# A nanobody on the surface of a Thermococci oxidoreductase

The surface covered by this nanobody lay toward the C-terminal end of an oxidoreductase from Thermococci. It comprised a short strand, the helix that follows it, and a neighbouring stretch of helix and loop. Methionine, phenylalanine, isoleucine and leucine offered nonpolar surfaces for packing, with acidic side chains and lysines among them.

Target sequence: MIQIAIAGSSDEKPLEVAVRKTKEFIKALPSDVILMTGGRGGIMEVASEEFRKKGGIVVGILPYSDNGNRFNTVRVKTGLNPVERSGVLIESADVLVVLGGGVGTMIEALMAYNLGIPVIVITGTGYASDRLMELAKEGYFDHKRIVKVIFTDDPKEAAKLALKIGGERSEARDI

Starting nanobody: DVQLQASGGGSVQAGGSLRLSCVASQNVSDLKNMGWYRQVPGSQRERVALIAADVKDYAGSVEGRFTISRDNAKNSIYLQMNNLKPEDSAVYYCRALYNRGYWGQGTQVTVSS

Here is the predicted structure of the unmutated complex.
């Protein structure tokens, strides 16, 4: 099964455009993938709720012993601080999809890149994460060209790309 | 602003081929994602091909028949359309993401039986 991690704002009241794009992204996913999040509020909670509505499994990778939002199907209570926990989330992913957020979300995107985890960034969210486009040249964040960084303003495109890229990685690790 | 100029449309018999071209005013290496869309009168535009970084994706109806490509030297993207069918008849548009989405003017493709 494909393990799709998401990154997004923990704002209690996320920007409406980011919420709408999050819902569109989740609705375009099949229910037989694994959705992975930091397990907290905001965009993470919106995504978790939408995926649970379609019968999907949500894995929350949680800092310390936190319970996170109520839509986590599985709670992995890491006992780690938030930065270390993000490492567990990202290392466990076949692909990371950025759904809109601040610096913490951008750090997770750069962490994924540095660890060789493919990154898809949904743009036009109104969050600082939109600026990741300015950072990339030819689809890479730096000269090392570690892994593809893909940008799209269309959540349905992001879902198709996540399935394509994540599917290839999922197949490879199941050998 | 990004300007996109699509060309290469025309009439062809079923089973034939066409190559669409789209020239960008920005270097295509600076564009974050590029694609081809088509529209039949009375319908919404639908994406048929996407290239984002080095990843390509196609609509199921054109998979195996259409190929999207990019030529940085000519500042262009292409859509090679093989084994054309009457249902491929549409106005084709290129689109690119830079700071926002930009659309080219359409080019008509007509496939006759």

All structures and outcomes here were computed, and none was checked by experiment. Residues are numbered sequentially along each chain, without an antibody numbering scheme.

In the starting model, the binder's CDR1 loop met target residues M133, A136 and F151, while CDR2 lay against K148, I150 and the helix running from E157 to K164. CDR3 reached M133 and the stretch from F151 to D153, and the binder's framework residues Y37 and R47 both engaged E157. Each candidate carried one mutation and was compared with the template, meaning the best design up to that point.

## CDR1 and the region around target M133

The first candidate was S29->Q, at a CDR1 serine that only grazed the target's E138. Carrying this mutation, the binder was predicted to bind far worse than the template. No reliable bound arrangement emerged, so there were no new contacts to inspect. The longer glutamine may have disturbed the loop, but such a marginal contact did not explain so large an effect.

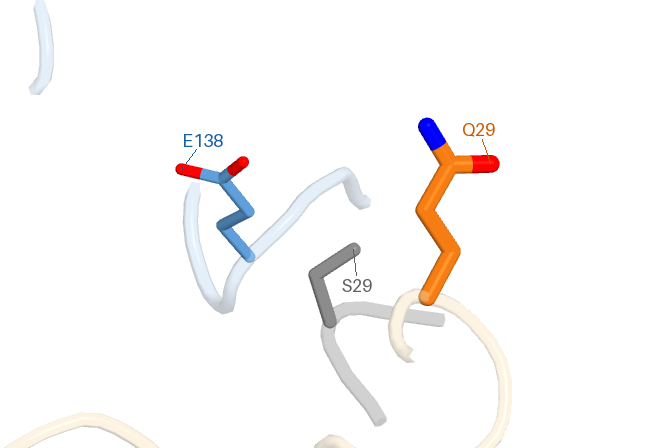
S29->Q near target E138, with the variant laid onto the earlier design's pose; in close-ups the old side chain is gray, the new one orange and target residues blue. The close-ups each come from a single predicted structure, whose polar contacts are dashed; the text counts only contacts that most of the models share.

K32->I replaced a lysine that packed against the target's M133 and F151 and hydrogen-bonded to the backbone of M133 and A136. In the prediction, this mutant looked like a large step backward. It could not be placed on the target with confidence. Although a nonpolar residue might seem a natural partner for methionine and phenylalanine, isoleucine branches close to the backbone and may have had the wrong shape for this spot.

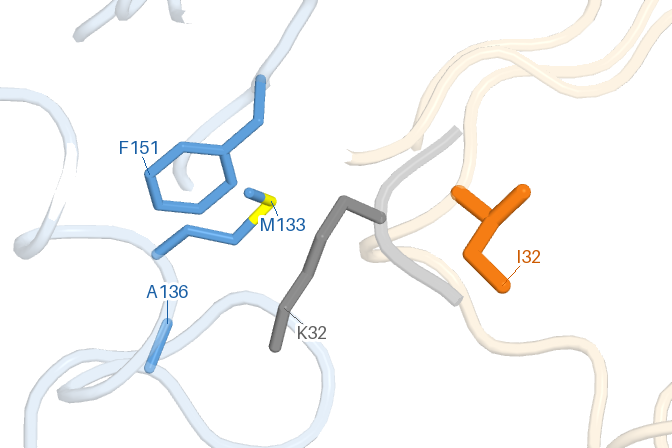
K32->I with target residues M133, A136 and F151.

K32->H put histidine in place of the same lysine, with its packing and its backbone hydrogen bonds. This substitution greatly enhanced predicted affinity, and the candidate became the template. H32 still packed against M133 and F151, but made neither hydrogen bond, so those bonds were evidently dispensable in the model. A flat ring probably suited the methionine and the aromatic phenylalanine better than either a flexible lysine or a branched isoleucine.

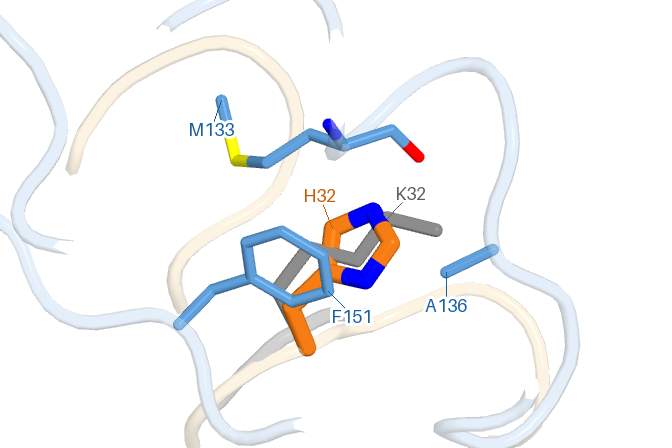
K32->H with target residues M133, A136 and F151.

## CDR3 and CDR1, on and off the target's strand

R100->K exchanged one positive side chain for another at a CDR3 position with no persistent target contact. Our model estimated that it sharply diminished binding. The candidate had no dependable pose, and the contacts offered no explanation. Arginine may have supported the loop in a way lysine could not, a reminder that a conservative mutation can still change a good deal.

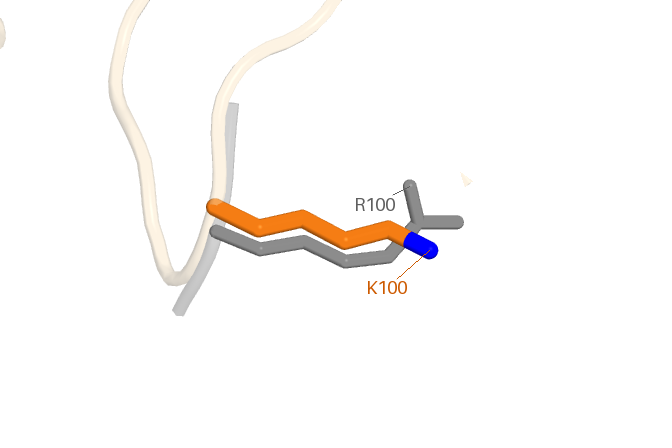
R100->K, with no target residue close enough to be drawn.

R95->Y altered the CDR3 arginine that formed a salt bridge with the target's D153. With tyrosine there, the binder was expected to bind much more weakly than the template. The prediction did not settle on a convincing complex. Tyrosine can donate a hydrogen bond but has no positive charge to pair with aspartate, so loss of the salt bridge was the likely cause.

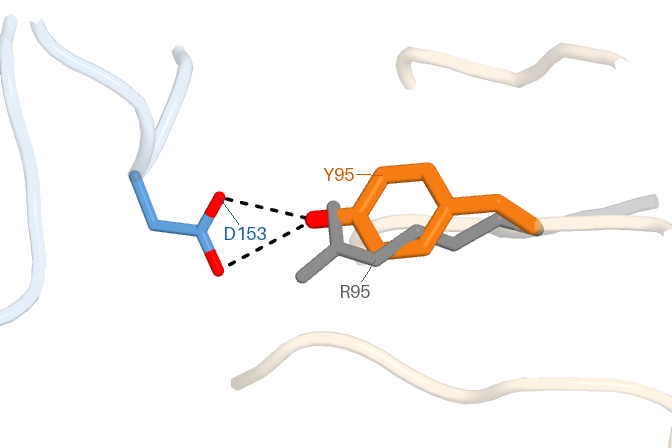
R95->Y with target residue D153.

M34->I changed a CDR1 methionine that made no lasting contact with the target. This mutant looked like an improvement in the model, and it became the template, now carrying K32->H/M34->I. I34 made no lasting contact either, so the gain had no direct explanation at the interface. This position usually points into a nanobody's core, where a less flexible side chain might have steadied the neighbouring H32 and N33.

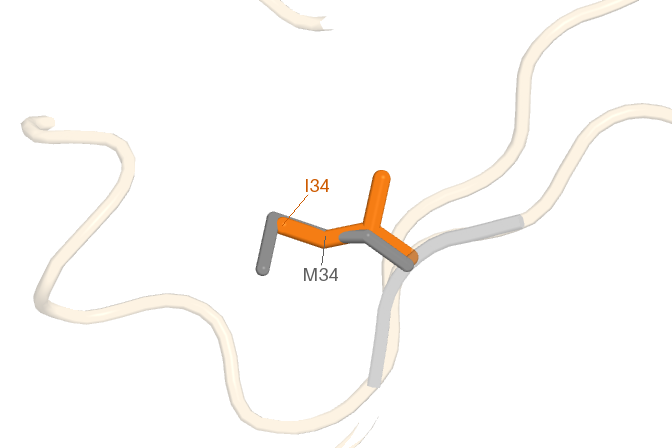
M34->I, with no target residue near enough to be shown.

N33->K replaced an asparagine that hydrogen-bonded both to the backbone of target F151 and to E157. The substitution greatly reduced predicted affinity. No trustworthy pose was found, even though a lysine near a glutamate might seem attractive. Asparagine's short amide can both donate and accept hydrogen bonds, and the longer lysine probably could not reproduce its fit between strand and helix.

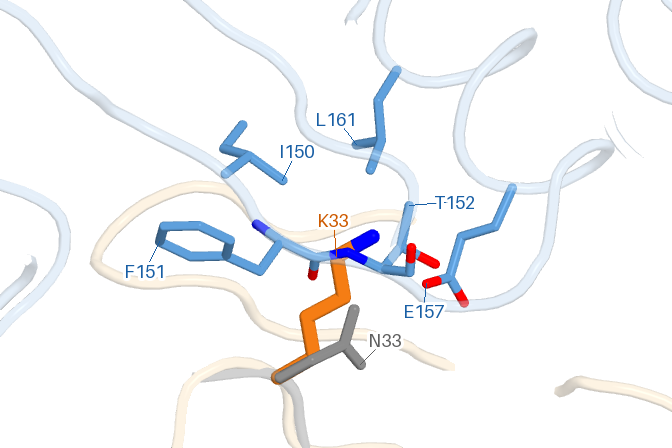
N33->K, laid onto the earlier design's pose, with target residues I150, F151, T152, E157 and L161.

Y98->L changed a CDR3 tyrosine that only brushed the target's M133. Our model estimated that binding was essentially unchanged, and the template was kept. L98 brushed M133 just as lightly. Elsewhere, the binder's H32 gained a hydrogen bond to the M133 backbone, while its L50 lost contact with target L161. The tyrosine ring apparently contributed little that leucine could not supply.

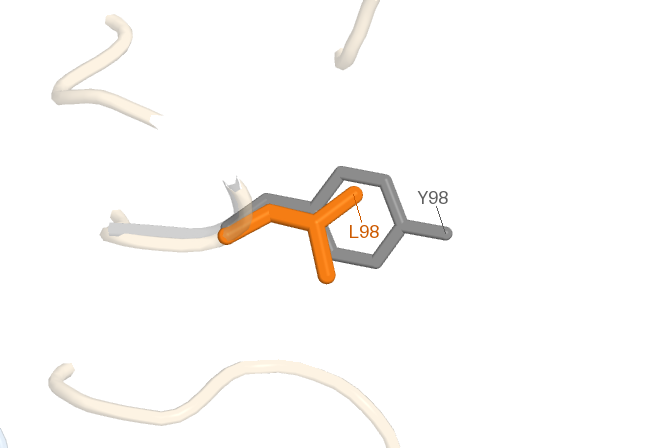
Y98->L, with no target residue close enough to be drawn.

R95->S returned to the arginine paired with target D153, this time with a small polar replacement. Carrying serine, the binder was predicted to bind far worse than the template. Again no credible complex emerged. A large and a small uncharged residue had now given the same result, which suggested that the position needed arginine's charge, probably together with its reach.

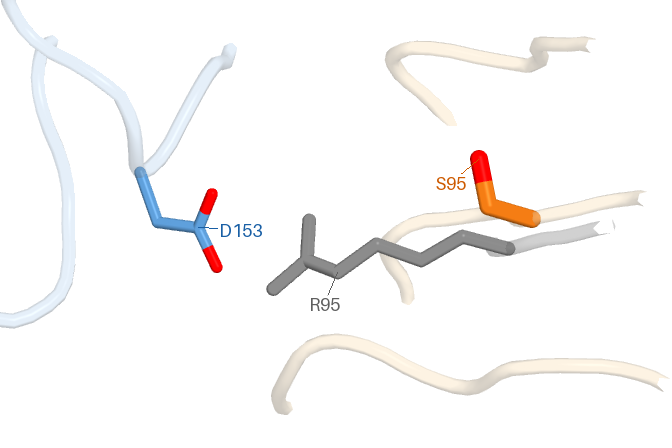
R95->S with target residue D153.

## CDR2 along the target's helix

L50->Y enlarged a CDR2 leucine that packed against the target's E157 and L161. The mutant looked like a step backward in the prediction and was not kept. Y50 packed against the same residues, but its surroundings shifted. The binder's V55 traded target I150 for L161, and Y58 lost its backbone hydrogen bond to K160. On the other hand, D54 packed against K148, H32 bonded to the M133 backbone, and R47 no longer sat near the like charge of K160. The bulkier ring probably nudged CDR2 into a poorer overall fit.

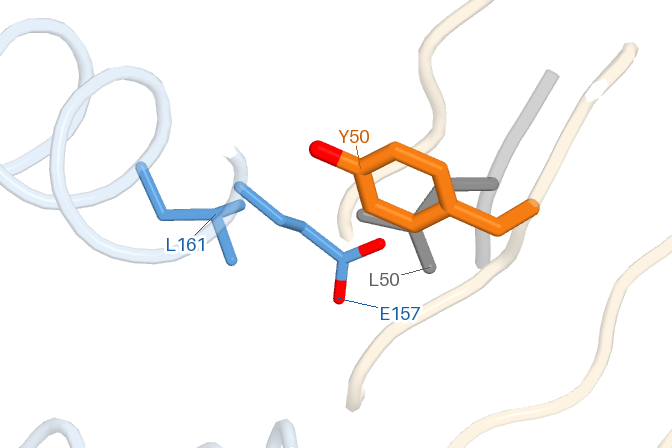
L50->Y with target residues E157 and L161.

D57->Q removed the charge from a CDR2 aspartate that lay against the target's K160 and formed a salt bridge with it. The substitution caused a large drop in computed affinity. It left the binder without a well-defined position on the target. Glutamine is longer and neutral, so it probably could not replace the charge pairing, which may also have offset repulsion between K160 and the binder's R47.

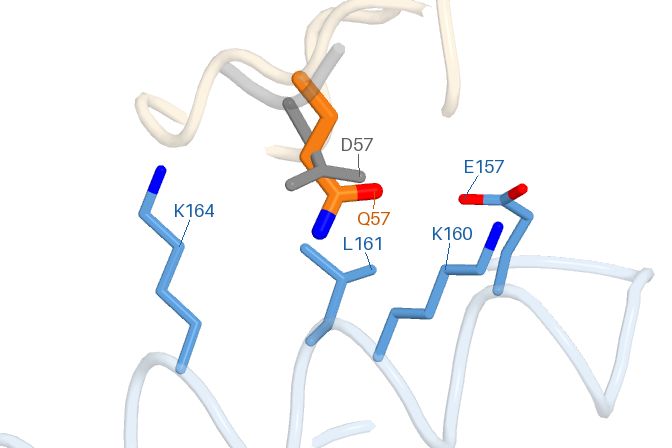
D57->Q with target residues E157, K160, L161 and K164.

## The middle and margins of the interface

N33->Y placed an aromatic ring at the asparagine that linked the target's F151 backbone and E157. Our model estimated that it greatly diminished binding. Y33 packed against T152 and E157 and still hydrogen-bonded to E157, but the bond to F151 was gone. The binder's L50 and V55 lost their packing on L161 and I150, respectively, its R70 came near the like charge of target K148, and H32 bonded to the M133 backbone. Taken with the lysine result, this suggested that the site needed a compact side chain able to bond to the strand.

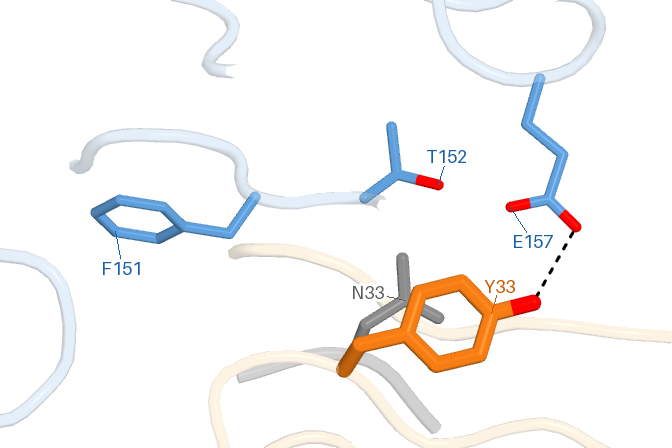
N33->Y with target residues F151, T152 and E157.

Y98->F removed the hydroxyl from the CDR3 tyrosine that lightly touched target M133. With phenylalanine, the binder was predicted to bind about as well as the template, which stayed in place. F98 kept the same faint contact. Since leucine had also been tolerated, neither the hydroxyl nor the ring appeared important.

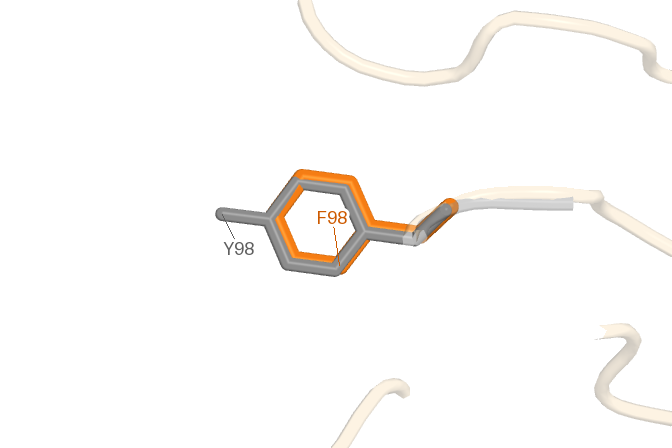
Y98->F, with no target residue near enough to be shown.

D30->S removed a negative charge from a CDR1 position with no regular target contact. Honestly, the mutant looked like a wash in the model, and it was not carried forward. S30 also stayed clear of the target, although H32 again bonded to the M133 backbone. The aspartate's charge probably had no partner to lose across the interface.

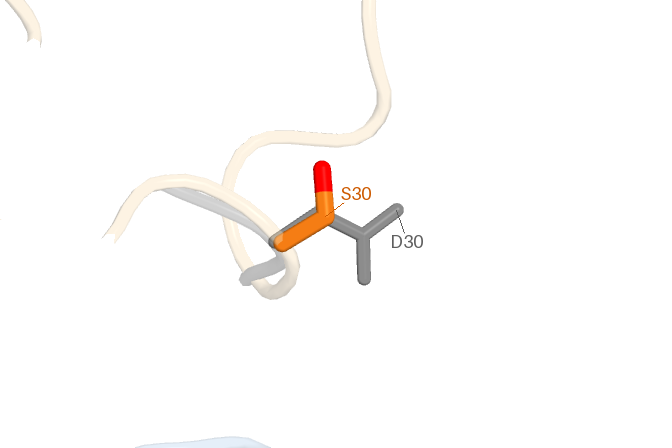
D30->S, with no target residue close enough to be drawn.

D54->N neutralized a CDR2 aspartate that made only glancing contact with the target's K148. The substitution was neutral with respect to predicted affinity, leaving the template unchanged. N54 touched K148 just as slightly. Unlike D57, this aspartate had formed no salt bridge with its neighbouring lysine, which likely explained why its charge was expendable.

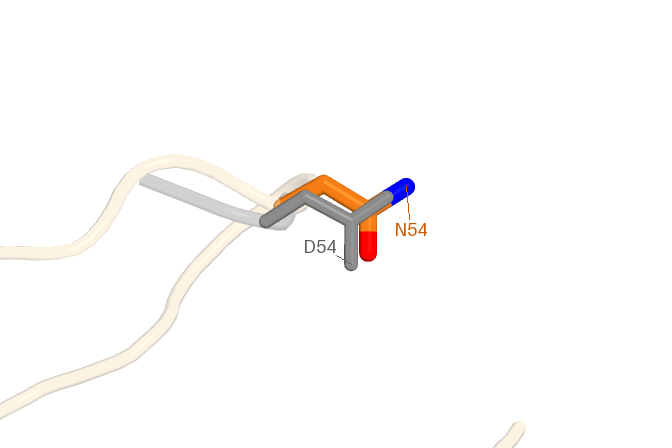
D54->N, with no target residue near enough to be shown.

K56->N shortened a CDR2 lysine whose backbone hydrogen-bonded to the target's K164. Our model estimated that it diminished binding, and it was set aside. N56 kept that backbone bond and H32 gained its bond to M133, so the contacts did not account for the decline. That H32 bond had now appeared in both neutral and poorer candidates, making it a weak guide to the outcome.

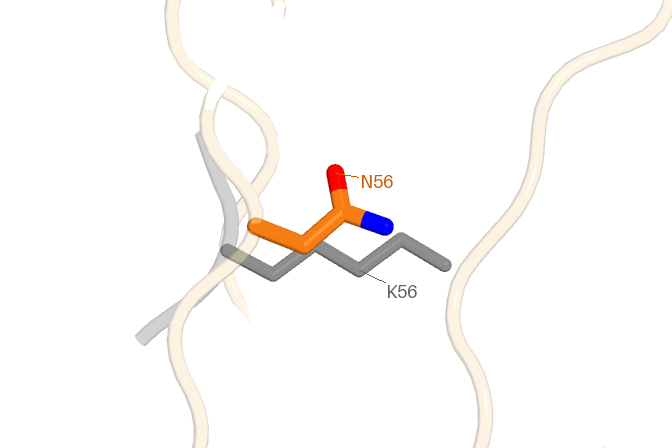
K56->N, with no target residue close enough to be drawn.

## The interface as a whole

The best design carried K32->H/M34->I. It had a confidently modelled interface and was predicted to bind far better than the starting nanobody.

Final sequence: DVQLQASGGGSVQAGGSLRLSCVASQNVSDLHNIGWYRQVPGSQRERVALIAADVKDYAGSVEGRFTISRDNAKNSIYLQMNNLKPEDSAVYYCRALYNRGYWGQGTQVTVSS

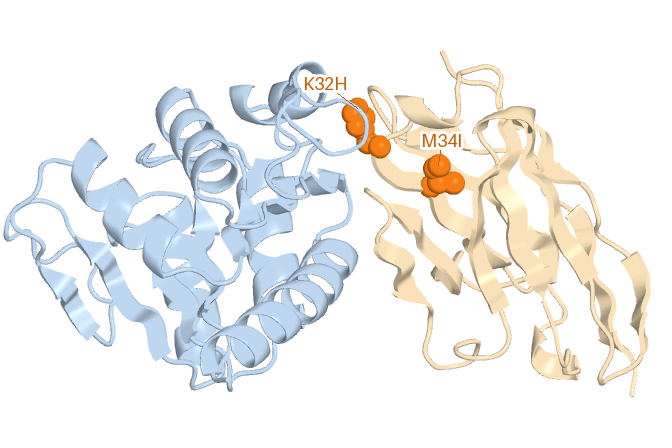
The final complex, with the target in pale blue, the binder in pale orange and the side chains that differ from the start as orange spheres.

The predictions favored a binder that combined close packing with well-placed polar partners. Against the target's M133 and F151, they preferred histidine at binder position 32 to lysine or isoleucine, with isoleucine nearby at 34 and no need for it to touch the target. They favored a compact asparagine at 33 to link the F151 backbone with E157, arginine at 95 for D153, aspartate at 57 for K160, and leucine at 50 against E157 and L161.

Other contacts in the final model were never tested by mutation. The binder's L97 packed against M133, F151 and T152, its V55 against K148, I150 and K164, and its A53 against K148. Its R47 paired with E157, and the Y58 backbone bonded to K160.

The mutations tried at binder positions 30, 54 and 98 made little difference. The predictions argued against uncharged residues at 57 and 95, and against bulkier ones at 33 and 50. They also favored keeping S29, K56 and R100, whose side chains seemed to matter despite having little or no direct contact with the target.